# Designing a nanobody against an Ada DNA repair metal-binding domain

A tryptophan on a helix is the landmark of this binding site, with leucines and charged side chains around it. The target is a bacterial Ada DNA repair metal-binding domain-containing protein, possibly a single domain of it, and the binder is a nanobody. All structures and effects on binding come from computation, not from experiment.

Target sequence: MPIRHIAYEDAEIRSKIRTAEICFAGNRKLKIYGKLSCRSGKRMLRQNRVFFASEKQALLCEYRPCGHCMRAEFVKWKNTEIQQM

Starting nanobody: QVQLQESGGGLVQAGGSLRLSCAASGRTVSRYTLGWFRQAPGKEREFVATVLELIDEPVYADFVKGRFTLSRDNAKNMVYLQMNSLKPEDTAVYYCGAARKNSTRYRNPPILYWGQGTQVTVSS

Computed backbone of the complex, before any changes:
Amino acid sequence: MPIRHIAYEDAEIRSKIRTAEICFAGNRKLKIYGKLSCRSGKRMLRQNRVFFASEKQALLCEYRPCGHCMRAEFVKWKNTEIQQM
Amino acid sequence: QVQLQESGGGLVQAGGSLRLSCAASGRTVSRYTLGWFRQAPGKEREFVATVLELIDEPVYADFVKGRFTLSRDNAKNMVYLQMNSLKPEDTAVYYCGAARKNSTRYRNPPILYWGQGTQVTVSS
């Protein structure tokens, strides 16, 4: 299960980022995941924010890549096989 | 249109192994991810294994517990399921199903094409 931001103090989250326990963030309402540095992700409400250890974990939770901070992955997700159109 | 053909099913004793194959053909086969599903008599069809296309990694249902291995040959549009340490509860018709590659619902995606199925029977 993904880590809920609201379940931890900010110092705990910073420590998990430092130790690479957390590498990605997500919005649990929109089912979108992205990089920790994503500016759009920083504006979301704390109650909607979750964290993942890996891209695989986010995908297993059925999140999609963010169209802003993970543009290449988003394009591959959306229509990779149709680029030759 | 995509056509799917499973093969490799059969009767084996518990503890035995089988390798299932699914061959896909058609103009648009490259749009789809091929996954394995199964249905035992009187039960609903359930997910067995697929590939997370974005990271090119296989994923399995919890009941697999390391006994099955999914592999594929994209050049031939083939997907395989190596089934080891088979148990009587693995007895089912195994289906290949094709879902669009951009689906996030890997366990229960909308399946646009199904194969005919191949029977696997595991005797005690």

Residues are numbered sequentially along each chain, not by an antibody scheme. Every substitution is in the nanobody, and each design is compared with its parent, the best design so far.

At the start, Leu52, Leu54, Ile55 and Val59 in the nanobody's CDR2 loop cover a patch around target Leu59 and Leu60. Its CDR3 loop reaches target Glu62, Arg64 and Trp77.

## Design 1

Is affinity likely to rise or fall with Leu52 to Trp, Glu57 to Gln and Asn102 to Ile?

Result: It is predicted to fall sharply, so the parent stays.

In the parent, Leu52 touches target Leu60, Glu57 forms a salt bridge with target Lys56, and Asn102 lies against target Lys78 while its backbone hydrogen-bonds to Trp77. The variant has no reliable pose. Added bulk and lost charge are plausible causes, but cannot be separated.

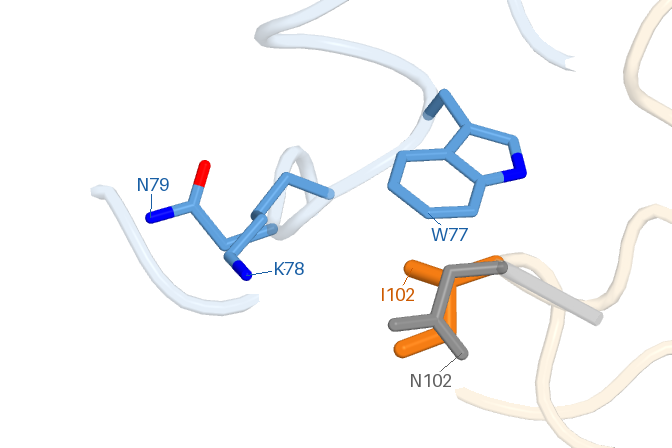
Asn102 to Ile, laid onto the parent's pose near target Trp77, Lys78 and Asn79, with the old side chain gray, the new one orange and target residues blue. Dashes in these pictures mark polar contacts in a single prediction; the discussion ignores those that don't recur across predictions.

## Design 2

Following Leu54 to Phe, how does the nanobody compare with its parent?

Result: It is predicted to bind worse and is set aside.

Leu54 sits among target Leu59, Pro65, Glu73, Lys76 and Trp77. With Phe, the nanobody cannot be placed with confidence, which suggests that a rigid ring fits this enclosed spot poorly.

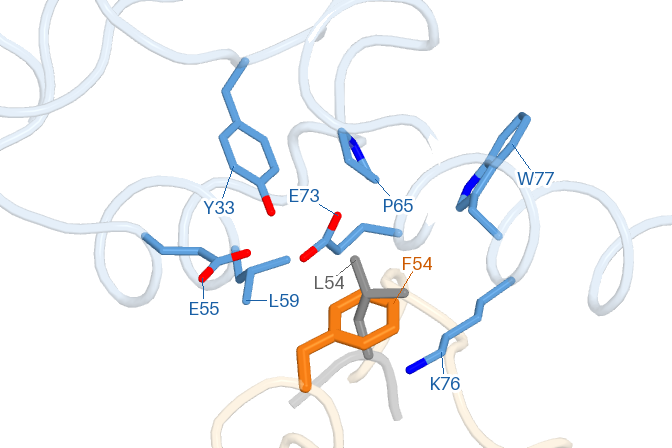
Leu54 to Phe, with target Leu59, Pro65, Glu73, Lys76 and Trp77.

## Design 3

Does Thr104 to Leu improve binding?

Result: No, predicted binding is on a par, and Thr stays.

In CDR3, Thr104 touches target Glu62, Arg64 and Trp77. Leu keeps these neighbours and adds Tyr63. Nanobody Asn102 also reaches target Thr80, while Leu54 loses target Pro65. The gains and the loss may cancel.

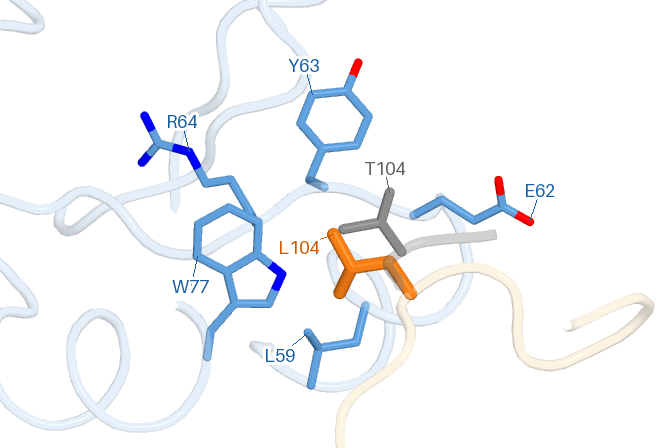
Thr104 to Leu, with target Glu62, Tyr63, Arg64 and Trp77.

## Design 4

Good or bad for binding: Asn102 to Phe with Pro110 to Ala?

Result: Very good, in the prediction. This becomes the parent.

Phe102 gives up Asn's contacts with target Trp77 and Lys78. It rests against target Lys76, whose long aliphatic stem can suit a ring, and its backbone hydrogen-bonds to target Thr80. Position 110, also in CDR3, has no lasting contact either way.

Nearby, nanobody Arg100 reaches target Thr80, Thr104 trades target Glu62 for Tyr63, and Tyr106 gains a hydrogen bond to the backbone of target Leu60, which Leu52 leaves. CDR3 seems to reseat, though this design alone cannot credit either substitution.

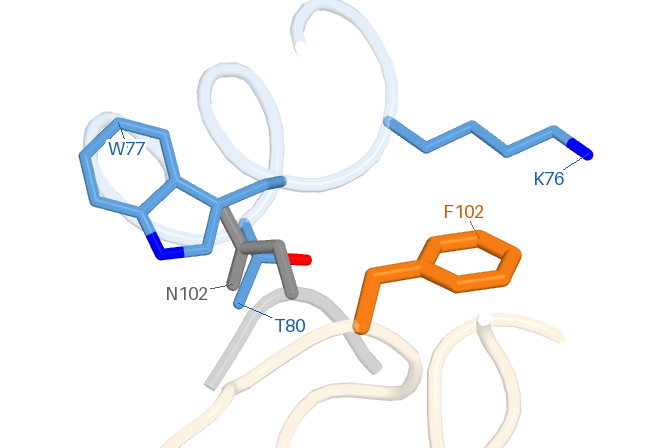
Asn102 to Phe, with the old binder laid onto the new pose beside target Lys76, Trp77 and Thr80.

## Design 5

Are Val29 to Ala, Asp56 to Asn and Ser103 to Gly likely to gain or lose affinity?

Result: A gain is predicted, and all three carry forward.

Positions 29 in CDR1 and 56 in CDR2 stay clear of the target. Ser103 grazes target Thr80, and Gly grazes both Thr80 and Trp77. These faint contacts do not explain the gain.

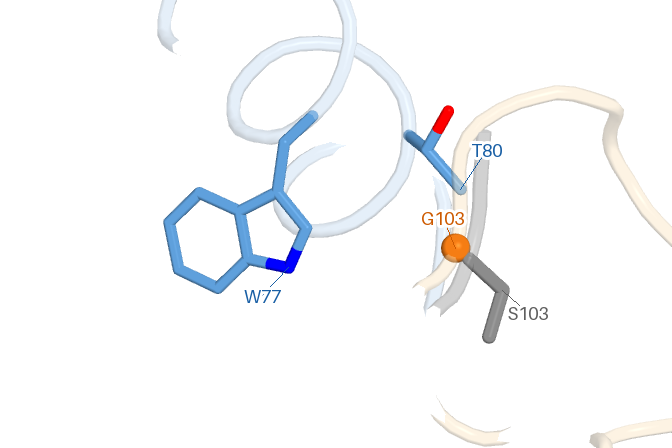
Ser103 to Gly, with target Trp77 and Thr80.

## Design 6

After Arg100 to Gly, how does binding compare?

Result: It is predicted to be better, making this the parent.

Arg100 in CDR3 lies along target Gln83 and hydrogen-bonds to it, whereas Gly only brushes target Thr80 and Gln84. That bond is evidently dispensable. Removing a long side chain may let the loop settle more comfortably.

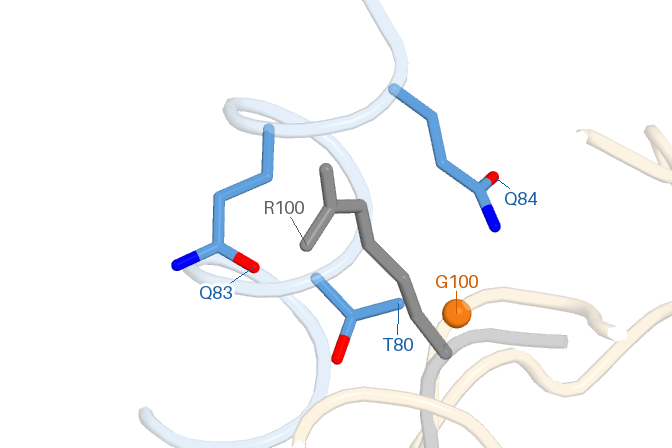
Arg100 to Gly, with target Thr80, Gln83 and Gln84.

## Design 7

Does the Arg107 to Val version bind better?

Result: No, predicted binding declines, so Arg stays.

Arg107 in CDR3 now forms a salt bridge and a backbone hydrogen bond with target Glu62, and also bonds to the backbone of target Leu60. Short, uncharged Val merely skims Glu62. A new salt bridge from nanobody Arg105 to target Glu81 apparently cannot make up the loss.

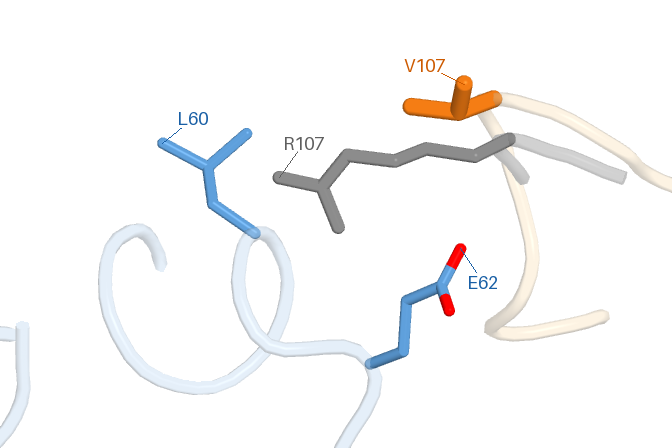
Arg107 to Val, with target Leu60 and Glu62.

## Design 8

Is Glu57 to Asp good or bad for binding?

Result: Neither, in the model. Glu is retained.

Both acids form a salt bridge with target Lys56. Asp also nestles against that lysine, and the backbone of nanobody Pro58 gains a hydrogen bond to it. Either length seems to serve.

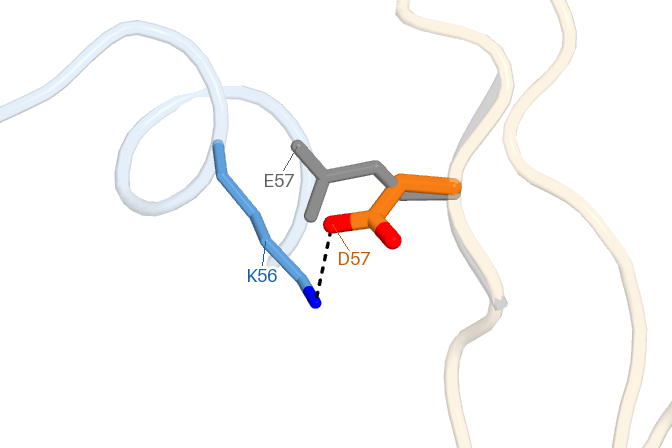
Glu57 to Asp, with target Lys56.

## Design 9

Should affinity rise or fall with Leu54 to Tyr, Gly103 to Gln and Tyr106 to Met?

Result: A steep fall is predicted, and the parent stands.

No dependable pose emerges. Tyr54 puts a ring where Phe fared poorly, Gln103 adds bulk near target Trp77 and Thr80, and Met106 lacks the hydroxyl that can bond to the backbone of target Leu60. Any of these could contribute.

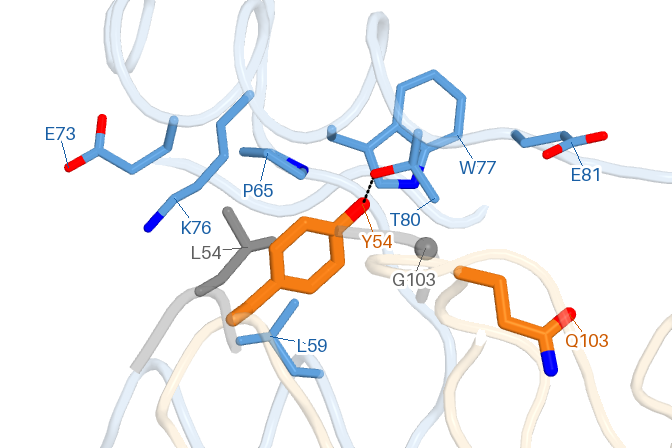
Leu54 to Tyr and Gly103 to Gln, with target Leu59, Pro65, Lys76, Trp77 and Thr80.

## Design 10

With Ile55 to Tyr and Thr104 to Ala, how does the nanobody compare?

Result: It is predicted to bind far worse and is dropped.

Ile55 fits against target Glu55, Lys56 and Leu59. Thr104 touches target Tyr63 and Arg64 and by now hydrogen-bonds to Trp77. The variant's placement is uncertain, so crowding by Tyr and a gap left by Ala remain conjectures.

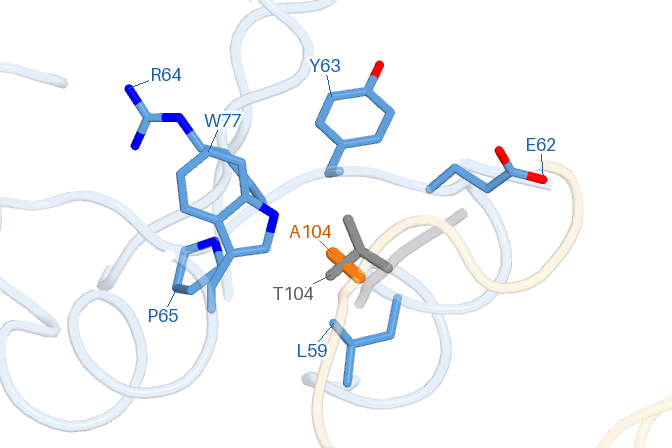
Thr104 to Ala, with target Tyr63, Arg64 and Trp77.

## Design 11

Do Leu52 to Ile and Leu54 to Ile improve binding?

Result: No, predicted binding declines greatly. Both leucines stay.

Ile52 keeps Leu52's present contact with target Leu59 and adds Leu60, but Ile54 loses target Lys76. In CDR3, Tyr106 no longer lies against target Glu62, and Arg107 loses its salt bridge. Ile branches closer to the backbone than Leu does, so shape appears to matter as well as hydrophobicity.

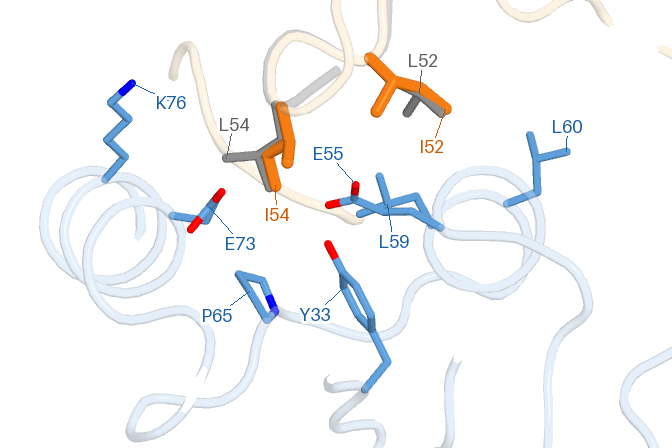
Leu52 to Ile and Leu54 to Ile, with target Leu59, Leu60, Pro65, Glu73 and Lys76.

## Design 12

Good or bad: Phe102 to Gly, Gly103 to Ser and Tyr106 to Phe?

Result: Very bad for predicted binding, so none is kept.

Gly102 retains the backbone bond to target Thr80 but loses Lys76, and Ser103 adds its own backbone bond to Thr80. Phe106 still meets target Leu60 and Glu62 but cannot bond to the Leu60 backbone. New contacts from nanobody Arg105 to target Glu81 and Gln84, and from Ala110 to Gln84, do not appear to compensate.

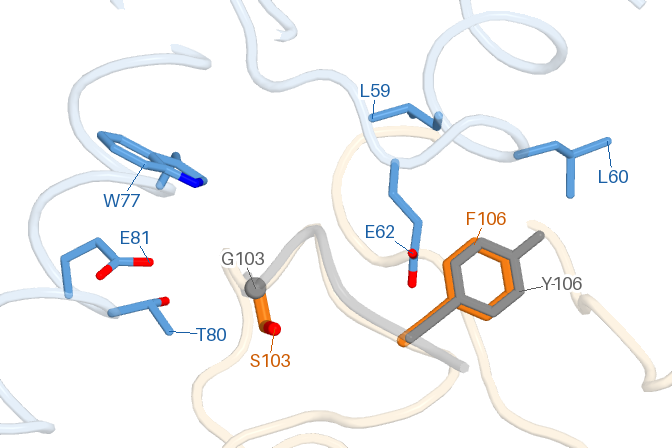
Tyr106 to Phe and Gly103 to Ser, with target Leu60, Glu62, Trp77 and Thr80.

## Design 13

Is a gain or loss likely from Leu54 to Met, Arg105 to Asn and Arg107 to Pro?

Result: A large loss of affinity is predicted, leaving the parent in place.

Met54 exchanges target Lys76 for Trp77, and position 105 remains at the fringe of target Glu62. Pro107, with neither a charge nor a backbone NH, loses hold of the target. Nanobody Thr104 and Tyr106 also lose their hydrogen bonds. A disturbed CDR3 may outweigh small gains in CDR2 with target Lys56 and Leu60.

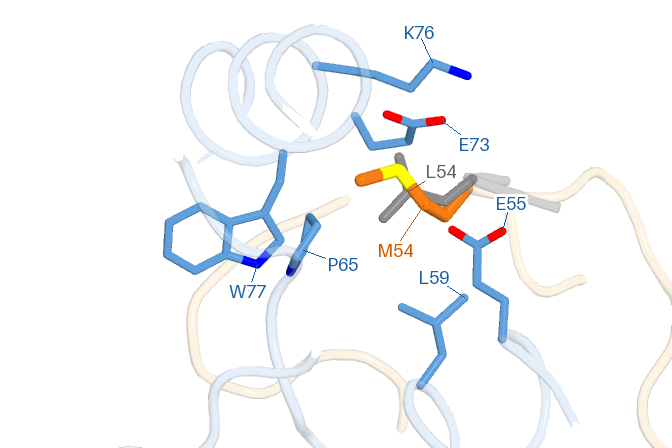
Leu54 to Met, with target Leu59, Pro65, Glu73, Lys76 and Trp77.

## Design 14

Following Glu57 to Asp, Thr104 to Lys and Arg107 to Trp, how does binding compare?

Result: It is predicted to be much worse, and the parent stays.

Asp57 keeps the bridge to target Lys56 and is neutral alone, which points to the other substitutions. Lys104 leaves target Tyr63, Arg64 and Trp77, perhaps repelled by the arginine. Trp107 only grazes target Leu60, and nanobody Tyr106 loses its hydrogen bonds and its contact with target Glu62.

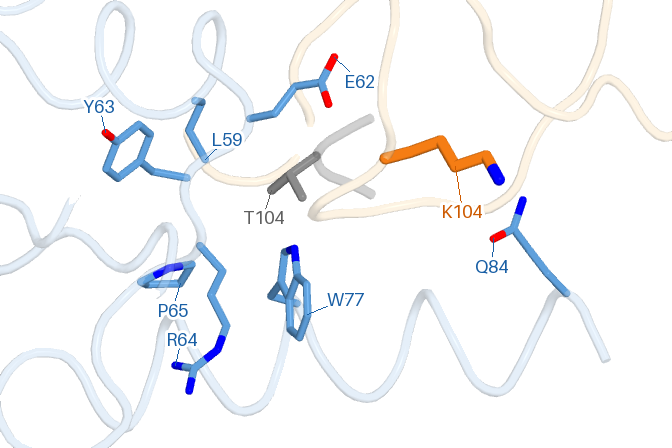
Thr104 to Lys, with target Tyr63, Arg64 and Trp77.

## Design 15

Does Phe102 to Asn improve binding?

Result: No, predicted binding declines sharply. Phe stays.

Restoring the starting residue removes the contact with target Lys76 and the backbone bond to Thr80, leaving only glancing contact with target Trp77, Thr80 and Glu81. This isolates position 102 and suggests that Phe supplies much of the gain in design 4.

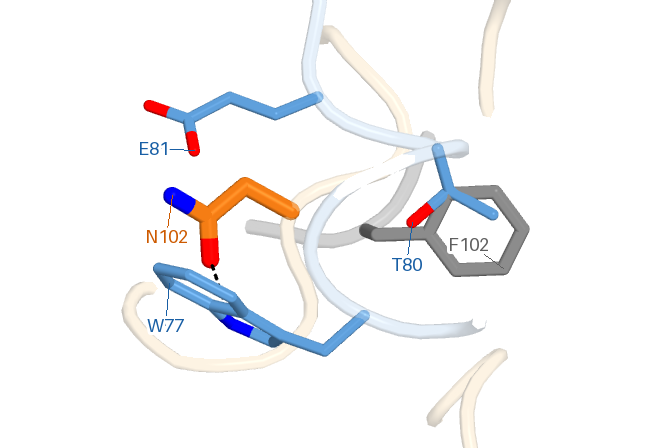
Phe102 to Asn, with the old binder laid onto the new pose near target Trp77, Thr80 and Glu81.

## Design 16

Good or bad for binding: Leu52 to Glu, Gly100 to His and Tyr106 to Gly?

Result: Very bad, by prediction, and the design is discarded.

The nanobody adopts a different pose. Glu52 leaves target Leu59 for a salt bridge with Arg64, a bond to the Gly67 backbone and contact with His68. His100 sits clear of the target, and Gly106 keeps only the backbone bond to target Glu62. The new polar contacts seem a poor exchange for the lost packing.

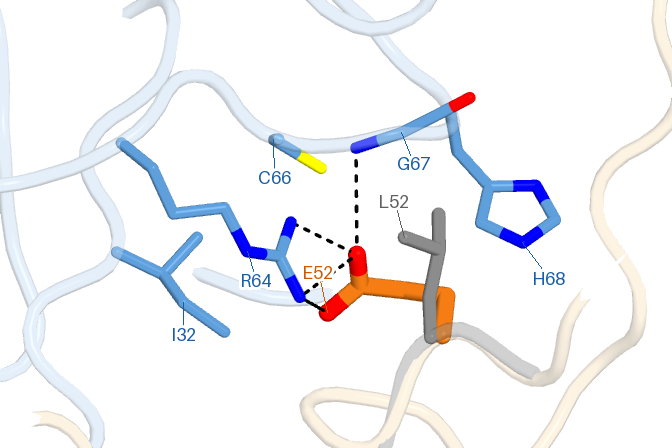
Leu52 to Glu, with the old binder laid onto the new pose near target Arg64, Gly67 and His68.

## Design 17

Is Phe102 to Leu likely to gain or lose affinity?

Result: It is predicted to lose a great deal, so Phe remains.

The parent's fit against target Lys76 and Thr80 gives way to an unresolved pose. Since both polar Asn and nonpolar Leu fall short, the size or flat face of the ring probably matters.

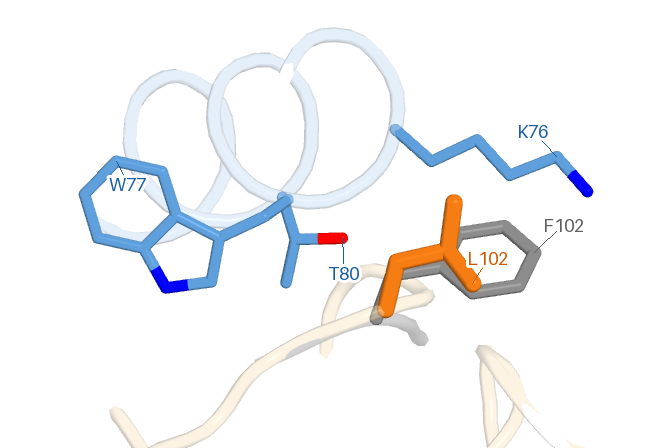
Phe102 to Leu, with target Lys76, Trp77 and Thr80.

## The best design

Design 6 is the best overall, with a confidently modelled interface and far better predicted binding than the start. It carries Val29 to Ala, Asp56 to Asn, Arg100 to Gly, Asn102 to Phe, Ser103 to Gly and Pro110 to Ala.

Final nanobody: QVQLQESGGGLVQAGGSLRLSCAASGRTASRYTLGWFRQAPGKEREFVATVLELINEPVYADFVKGRFTLSRDNAKNMVYLQMNSLKPEDTAVYYCGAAGKFGTRYRNPAILYWGQGTQVTVSS

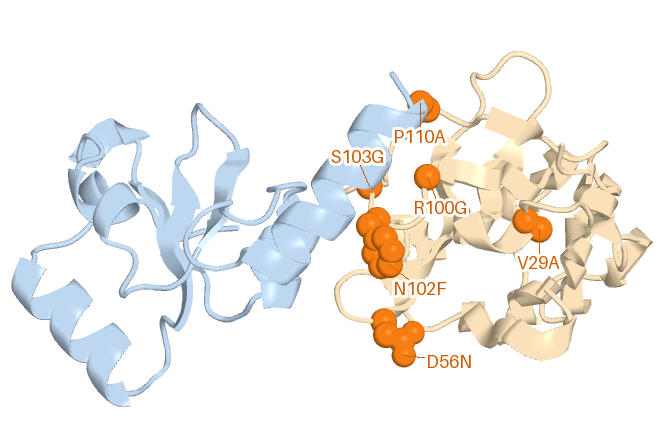
The whole final complex, with the target pale blue, the nanobody pale orange and the side chains that differ from the start as orange spheres.

## What this target wants

In CDR2, the predictions favor aliphatic side chains over target Leu59 and Leu60: Leu52, Leu54, Ile55 and Val59, although Val59 is never varied. Position 57 accepts either acid opposite target Lys56.

In CDR3, they favor Phe102 against target Lys76 and Gly over Arg at 100. Thr104 suits the spot beside target Trp77, where Leu is also tolerated in the starting design. Tyr106 and positively charged Arg107 hold target Leu60 and Glu62 through packing, hydrogen bonds and a salt bridge.

Single substitutions argue against Phe at 54, Asn or Leu at 102, and Val at 107. With less certainty, the combined ones argue against other replacements at 52, 54, 55 and 106, Ala or Lys at 104, and Pro or Trp at 107.